Nanobody design against a Geomicrobium DUF1871 protein

The target is a DUF1871 domain-containing protein from an unclassified Geomicrobium, possibly a single domain of it.

Target sequence: MTQTIEIAVKKIIDEWDPQLLLLGGAPLDEYDVEIKQIIVQLEKTSDANHLANRIKQIFDESFSDDHDWNACVRVAHIIWQERSSNH

Starting nanobody, numbered sequentially along the chain: QVQLVESGGGLVQAGGSLRLSCAASGITDSITSMGWYRQAPGKERELVAGISIFLDEPYYADSVKGRFTISRDNAKNTVYLQMNSLKPEDTAVYYCAALRLSGEPKTYWGQGTQVTVSS

Modelled complex:
Amino acid sequence: MTQTIEIAVKKIIDEWDPQLLLLGGAPLDEYDVEIKQIIVQLEKTSDANHLANRIKQIFDESFSDDHDWNACVRVAHIIWQERSSNH
Amino acid sequence: QVQLVESGGGLVQAGGSLRLSCAASGITDSITSMGWYRQAPGKERELVAGISIFLDEPYYADSVKGRFTISRDNAKNTVYLQMNSLKPEDTAVYYCAALRLSGEPKTYWGQGTQVTVSS
Repeated sequence: MTQTIEIAVKKIIDEWDPQLLLLGGAPLDEYDVEIKQIIVQLEKTSDANHLANRIKQIFDESFSDDHDWNACVRVAHIIWQERSSNH
Repeated sequence: QVQLVESGGGLVQAGGSLRLSCAASGITDSITSMGWYRQAPGKERELVAGISIFLDEPYYADSVKGRFTISRDNAKNTVYLQMNSLKPEDTAVYYCAALRLSGEPKTYWGQGTQVTVSS
């Protein structure tokens, strides 16, 4: 996984801000644990919808919440397009 | 470098409605989310509702789901909070917040607008 994809994933997740914790003033590394997990899963997934399921699992477990499936799909597709653009 | 101007607060009877507005100005091109927080006397500031500009996805605190609706206009720099079926426990100062992630990341806060719900 290139540093370019790691930067892209962090940007996408932080801009998503799914718990609005960054809006509320949380430190900028608030989602970095989940971002690392997503990077690992990105190498193990076969398509964007598979990645979306893993993103949802990661965030639902981390925050004990039910994250919106359509949001997870949209985030996963953006990440998947970045991977494809970077090889 | 971002200014937030809130409006729409006031006094309303229980069961009533209010609509809050928050307009952002200044360097707004990197605002990624906006939302509303509230703080009642003696309590901590709490999230009410927010919206990711990036995904245009709303988020609501459990206490307001089904009663409050966050929205924004197509210009992306103004958010609204439609508050229906108001209860006395909704009484608080409501603050607009906006997150700017580009450059030096920072959350900007408005001055607050008082919402008072009489029983």

All structures and binding changes here are computer predictions, not lab measurements.

Round 1. The starting nanobody is the first parent, the design that is mutated and compared against. With alanine 98 to glutamate and threonine 107 to alanine, both in CDR3, the interface is plausibly less stable. Thr107 hydrogen-bonds to the backbone of target Leu22 and Leu23, whereas alanine, lacking a hydroxyl, only rests against Leu23. Position 98 grazes target Leu23 either way, so the lost bonding is the likelier cause. The parent stays.

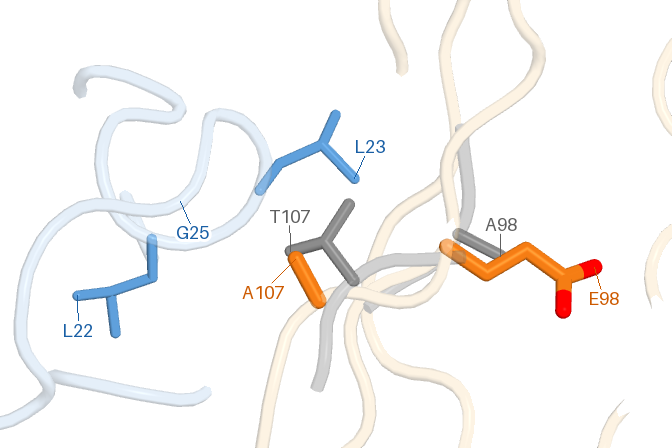
Ala98 to Glu and Thr107 to Ala near target Leu22, Leu23 and Gly25, with old side chains gray, new ones orange and target residues blue. These views use one predicted model apiece and draw its polar contacts as dashes; the text counts only contacts that most of the models share.

Round 2. The variant with glycine 50 to tyrosine and phenylalanine 54 to glutamate, both in CDR2, is predicted to bind far more weakly than the parent. It has no reliable pose. Phe54 lies against target Ile12, Glu15, Trp16 and Ile78, a largely hydrophobic patch where a negative charge is probably unwelcome. Tyrosine may also be too bulky where Gly50 skims target Leu20. Neither is kept.

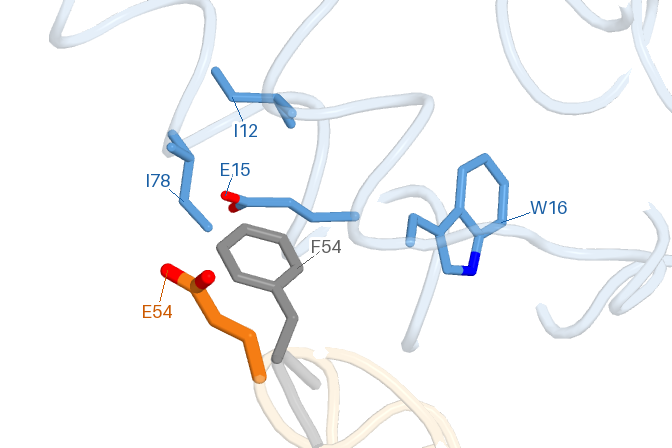
Phe54 to Glu, laid onto the parent's pose, with target Ile12, Glu15, Trp16 and Ile78.

Round 3. With phenylalanine 54 to leucine and tyrosine 59 to glutamine in CDR2, the binder is expected to outbind the parent. Leu54 gives up target Ile12 but still covers Glu15, Trp16 and Ile78. Gln59 keeps tyrosine's contact with target Leu20, and its amide adds a hydrogen bond to the backbone of Pro18. Either mutation could account for the gain, and the variant becomes the parent.

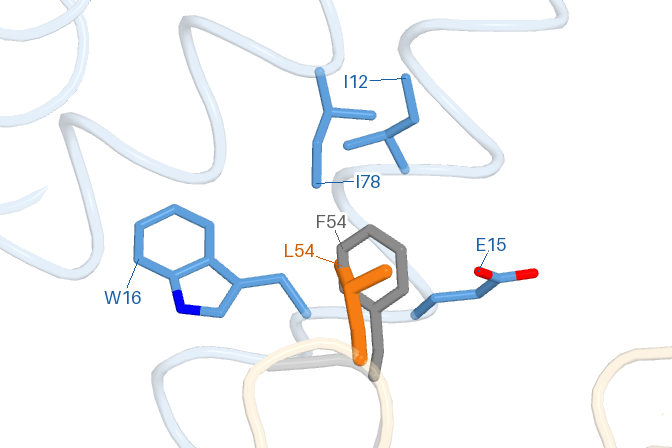
Phe54 to Leu with target Ile12, Glu15, Trp16 and Ile78.

Round 4. After serine 33 to tyrosine in CDR1 and leucine 101 to phenylalanine in CDR3, the complex is predicted to form far less readily. No dependable pose emerges. In the parent, Ser33 brushes target Asp17 and Leu23, and Leu101 leans on target Asp14 and Glu15. An aromatic ring may not fit at one or both sites, and the pair is dropped.

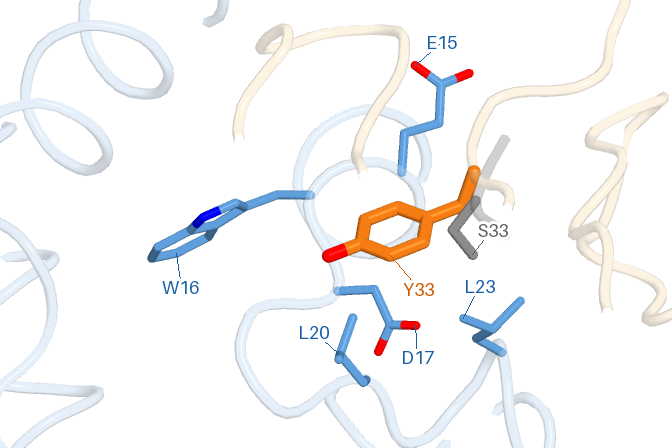
Ser33 to Tyr with target Glu15, Trp16, Asp17, Leu20 and Leu23.

Round 5. When glycine 35 to aspartate in CDR1 and leucine 99 to threonine in CDR3 are introduced, the modelled complex is much weaker. Its pose is uncertain. Gly35 lies just within reach of target Leu23, while Leu99 nestles against target Leu22 and Leu23. Adding a charge and shortening a hydrophobic side chain probably both suit these leucines poorly. The parent is unchanged.

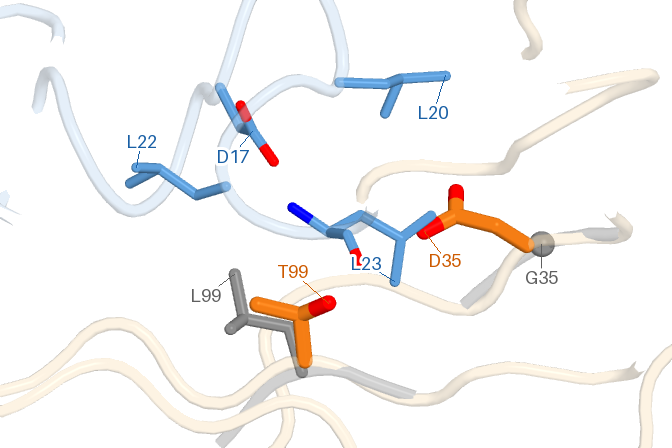
Gly35 to Asp and Leu99 to Thr, laid onto the parent's pose, with target Asp17, Leu20, Leu22 and Leu23.

Round 6. The interface after threonine 32 to serine in CDR1 and glycine 50 to serine is plausibly much less stable. Ser32 still meets target Glu15, and Ser50 presses on target Leu20, which glycine only skimmed. Framework Tyr37 loses its hydrogen bond to the target's Leu20 backbone and its packing against Gly24. Even a small side chain at 50 may shift how the target sits. Both mutations are discarded.

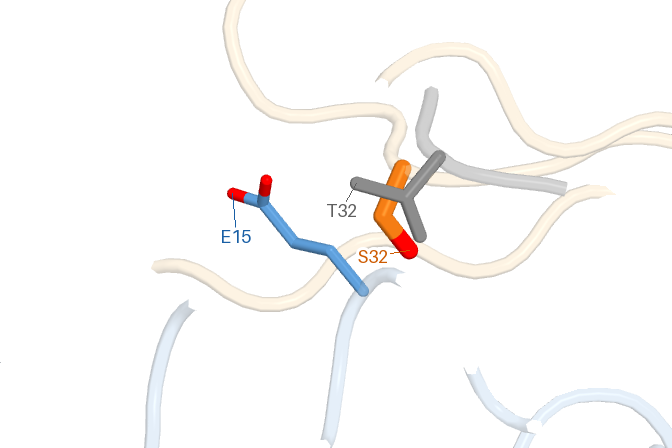
Thr32 to Ser with target Glu15.

Round 7. The variant with serine 52 to tyrosine and leucine 54 to valine, both in CDR2, is expected to bind much less well than the parent. Ser52 hydrogen-bonds to the backbone of target Glu15; tyrosine instead bonds to that of Trp16 and Asp17 and reaches Leu20. Val54 has no lasting target contact, and binder Leu55 loses its packing against target Trp16 and Ala71 and its backbone bond to Arg74. The ring may prop the loop away, or valine may be too short. The parent stays.

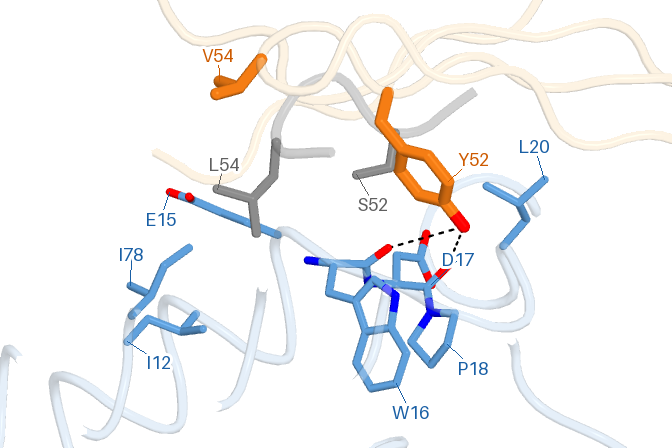
Ser52 to Tyr and Leu54 to Val with target Glu15, Trp16, Asp17, Leu20 and Ile78.

Round 8. With glycine 35 to leucine and alanine 98 to asparagine, the binder is expected to fall far short of the parent. It cannot be placed on the target with confidence. Both original residues are small and only graze target Leu23. Since aspartate and leucine at 35 both accompany a large drop, space there may matter more than polarity, though neither is tested alone. Nothing carries forward.

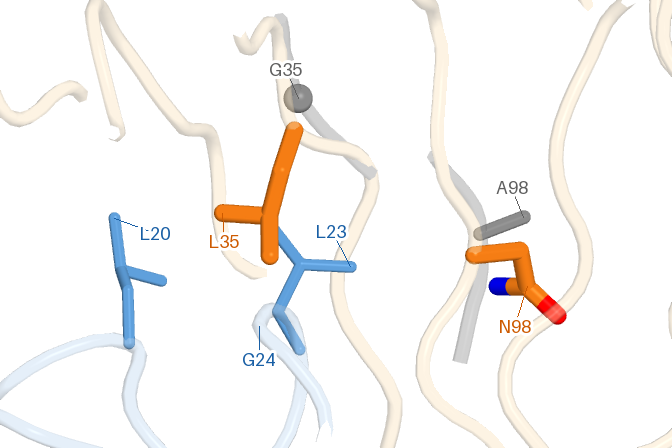
Gly35 to Leu and Ala98 to Asn, laid onto the parent's pose, with target Leu20, Leu23 and Gly24.

Round 9. After glycine 50 to threonine and threonine 107 to asparagine, the complex is predicted to form much less readily. There is no trustworthy pose to inspect. A branched side chain at 50 could crowd target Leu20, and asparagine, although polar, may not reproduce Thr107's bonds to the backbone of target Leu22 and Leu23. The pair is set aside.

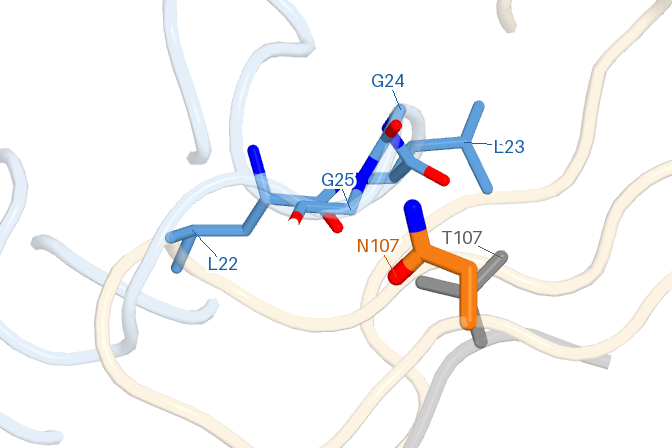
Thr107 to Asn, laid onto the parent's pose, with target Leu22, Leu23, Gly24 and Gly25.

Round 10. When serine 52 to leucine and leucine 55 to isoleucine are introduced in CDR2, the computed complex is weaker. Leu52 contacts target Trp16, Asp17 and Leu20 but cannot make serine's hydrogen bond, and binder Glu57 loses its salt bridge to target Arg74. Ile55 matches leucine's contacts with target Trp16, Ala71, Arg74 and Val75, which points tentatively to position 52 as the cause. The parent stands.

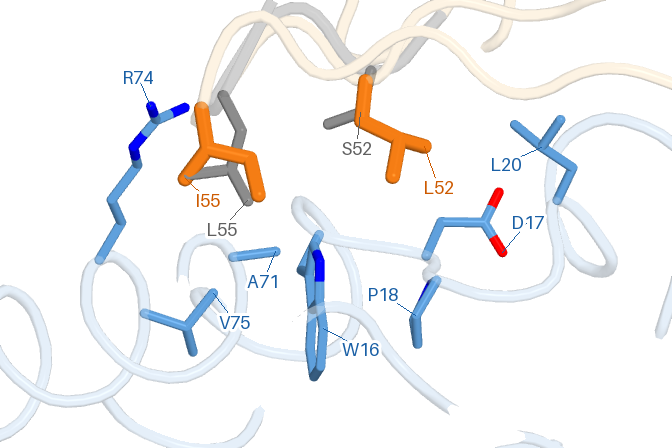
Ser52 to Leu and Leu55 to Ile with target Trp16, Asp17, Leu20, Ala71, Arg74 and Val75.

Round 11. The interface after serine 33 to alanine and leucine 54 to tryptophan is plausibly less stable. Ala33 settles against target Leu23. Trp54 reaches target Ile12 and keeps Trp16 and Ile78, but leaves Glu15, while binder Leu55 slips off target Val75. The large ring may fit this patch less well than leucine. Neither mutation is retained.

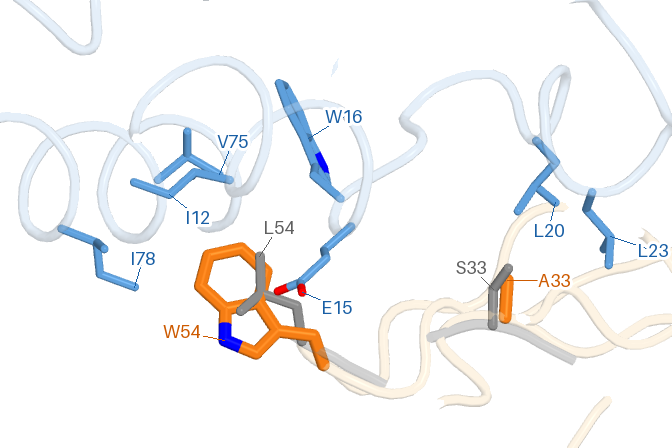
Ser33 to Ala and Leu54 to Trp with target Ile12, Glu15, Trp16, Leu23, Val75 and Ile78.

Round 12. The variant with glycine 50 to serine and, in CDR3, proline 105 to phenylalanine is predicted to show far weaker binding than the parent. Pro105 touches target Leu28, and phenylalanine extends this to Leu22, Ala26 and Pro27. However, Ser50 again presses on target Leu20, binder Tyr37 loses the same contacts as in round 6, and binder Leu54 leaves target Trp16. The repeated pattern casts suspicion on Ser50. The parent stays.

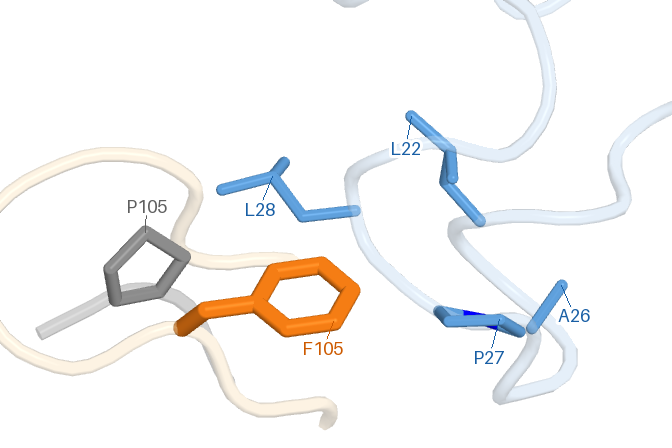
Pro105 to Phe with target Leu22, Ala26, Pro27 and Leu28.

Round 13. With leucine 55 to valine and proline 105 to alanine, the binder is expected to outbind the parent. Val55 loses target Val75 but keeps Trp16, Ala71 and Arg74, including a backbone hydrogen bond to Arg74. Ala105 only brushes target Leu28. Binder Ser52 now lies against target Trp16 and bonds to its backbone rather than Glu15's. Binder Tyr37 loses the same contacts as in rounds 6 and 12, so that loss alone cannot explain those drops. The contacts give no clear reason for the gain, and this variant becomes the parent.

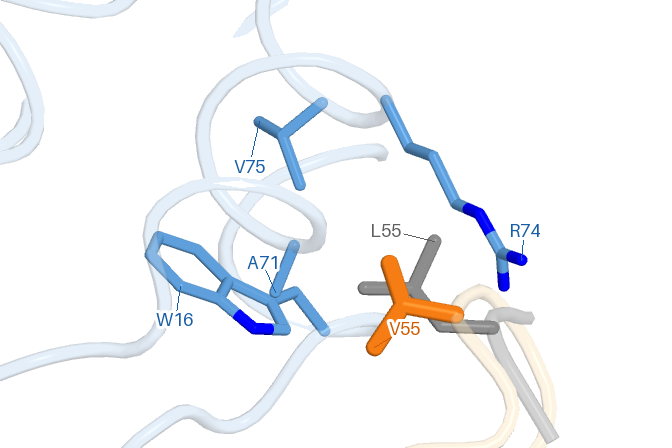
Leu55 to Val with target Trp16, Ala71, Arg74 and Val75.

Round 14. After glycine 50 to serine and valine 55 to isoleucine, the complex is predicted to form far less readily. Ser50 once more bears on target Leu20, and Ile55 keeps valine's packing but not the backbone bond to target Arg74. Binder Ser52 shifts from target Trp16 back to Glu15, and binder Tyr37 loses its bond to the target's Gly24 backbone. Binder Glu57 gains a salt bridge to target Arg74, apparently too little to compensate. Both mutations are dropped.

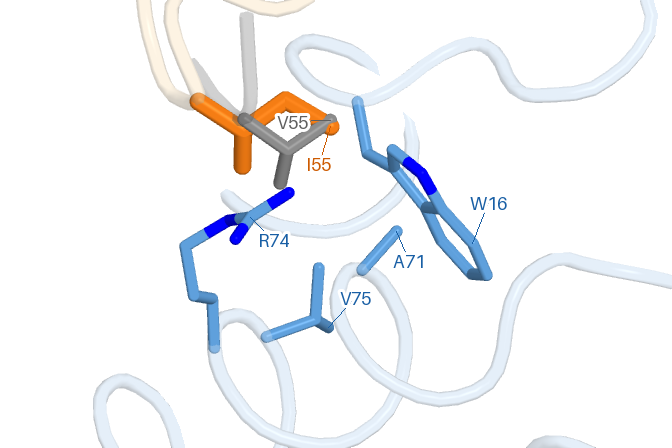
Val55 to Ile with target Trp16, Ala71, Arg74 and Val75.

Round 15. When valine 55 to methionine and threonine 107 to isoleucine are introduced, the modelled complex is much weaker. Met55 trades target Ala71 for Val75 and keeps the bond to Arg74. Ile107, branched like threonine but without its hydroxyl, makes only glancing contact with target Leu22 through Gly25, and binder Ala97 comes off target Leu23. The loosened CDR3 is the likelier cause. The parent is kept.

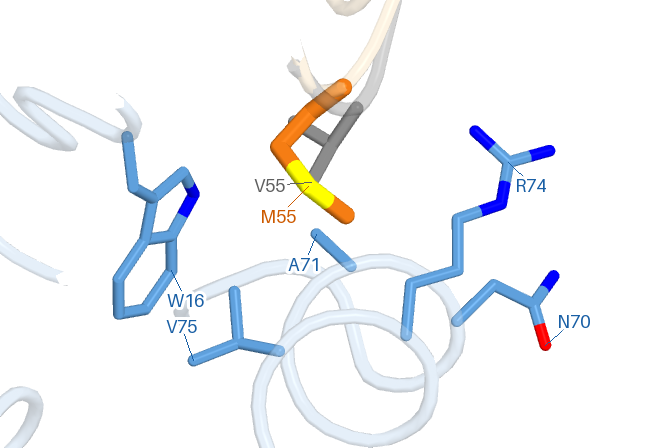
Val55 to Met with target Trp16, Asn70, Ala71, Arg74 and Val75.

Round 16. The interface after serine 52 to threonine and glutamate 57 to aspartate, both in CDR2, is plausibly about as stable as before. Thr52 keeps the bond to the target's Trp16 backbone and also touches Asp17. Asp57, like glutamate, bonds to target Trp16 and sits near the like-charged Asp68, and it adds contact with Ala71. Binder Val55 gains target Val75, while binder Tyr37 loses its bond to target Gly24. These conservative swaps appear tolerated but are not carried forward.

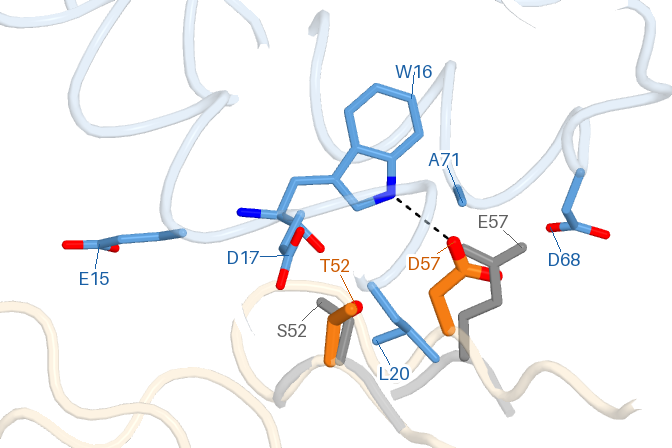
Ser52 to Thr and Glu57 to Asp with target Trp16, Asp17, Asp68 and Ala71.

Round 17. The variant with leucine 101 to isoleucine and threonine 107 to histidine is predicted to bind more weakly than the parent. Ile101 keeps target Asp14 but loses Glu15. His107 bonds to the backbone of target Leu22 and touches Leu23 and Gly25, but lacks threonine's bond to Leu23. Either loss could contribute, and the parent stays.

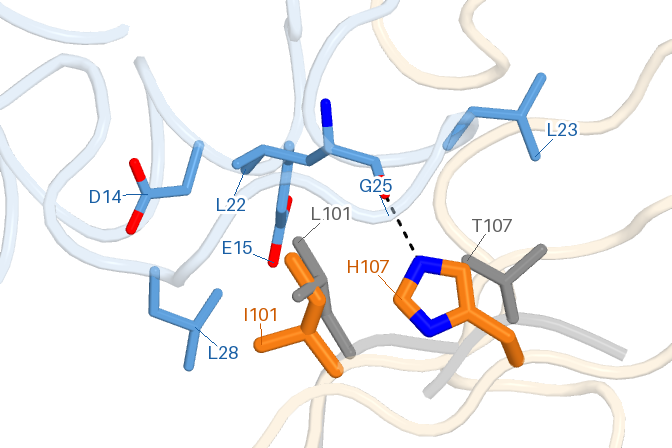
Leu101 to Ile and Thr107 to His with target Asp14, Glu15, Leu22, Leu23 and Gly25.

The best design overall comes from round 13 and carries phenylalanine 54 to leucine, leucine 55 to valine, tyrosine 59 to glutamine and proline 105 to alanine. It has a confidently modelled interface and is predicted to bind far better than the start.

Final sequence: QVQLVESGGGLVQAGGSLRLSCAASGITDSITSMGWYRQAPGKERELVAGISILVDEPQYADSVKGRFTISRDNAKNTVYLQMNSLKPEDTAVYYCAALRLSGEAKTYWGQGTQVTVSS

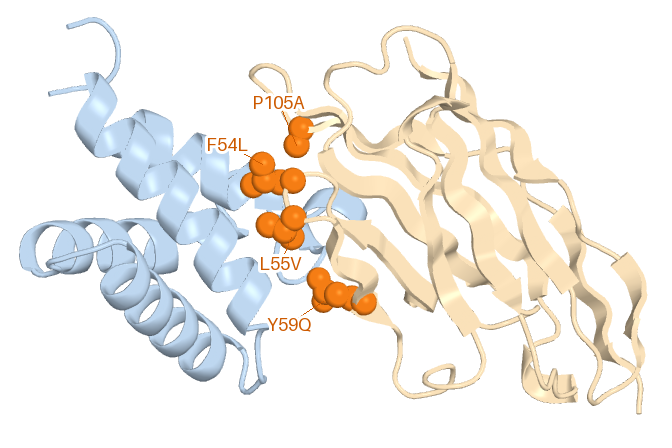
The whole final complex, with the target pale blue, the binder pale orange and side chains that differ from the start as orange spheres.

The predictions favor a binder that covers two hydrophobic areas and hydrogen-bonds to the target's backbone, though paired mutations leave each position's share uncertain. On the helical patch of target Trp16, Ala71, Arg74 and Ile78, they favor modest aliphatic side chains, leucine at binder position 54 and valine at 55. Beside these, 52 suits a small hydroxyl residue, 57 accepts either acid, and glutamine at 59 reaches the target's Pro18 backbone. Binder Thr32 and Leu101 cover target Glu15.

Around target Leu20, Leu22 and Leu23, the predictions favor keeping binder Tyr37, Leu47, Ala97 and Leu99 for packing, and Thr107 for its backbone hydrogen bonds. Alanine suffices at 105. They disfavor any replacement tried for binder Gly35, Gly50 or Thr107, bulky residues at 33 or 52, and glutamate, valine or tryptophan at 54. Added bulk often makes new contacts on this target, yet no variant in these rounds gains predicted binding that way.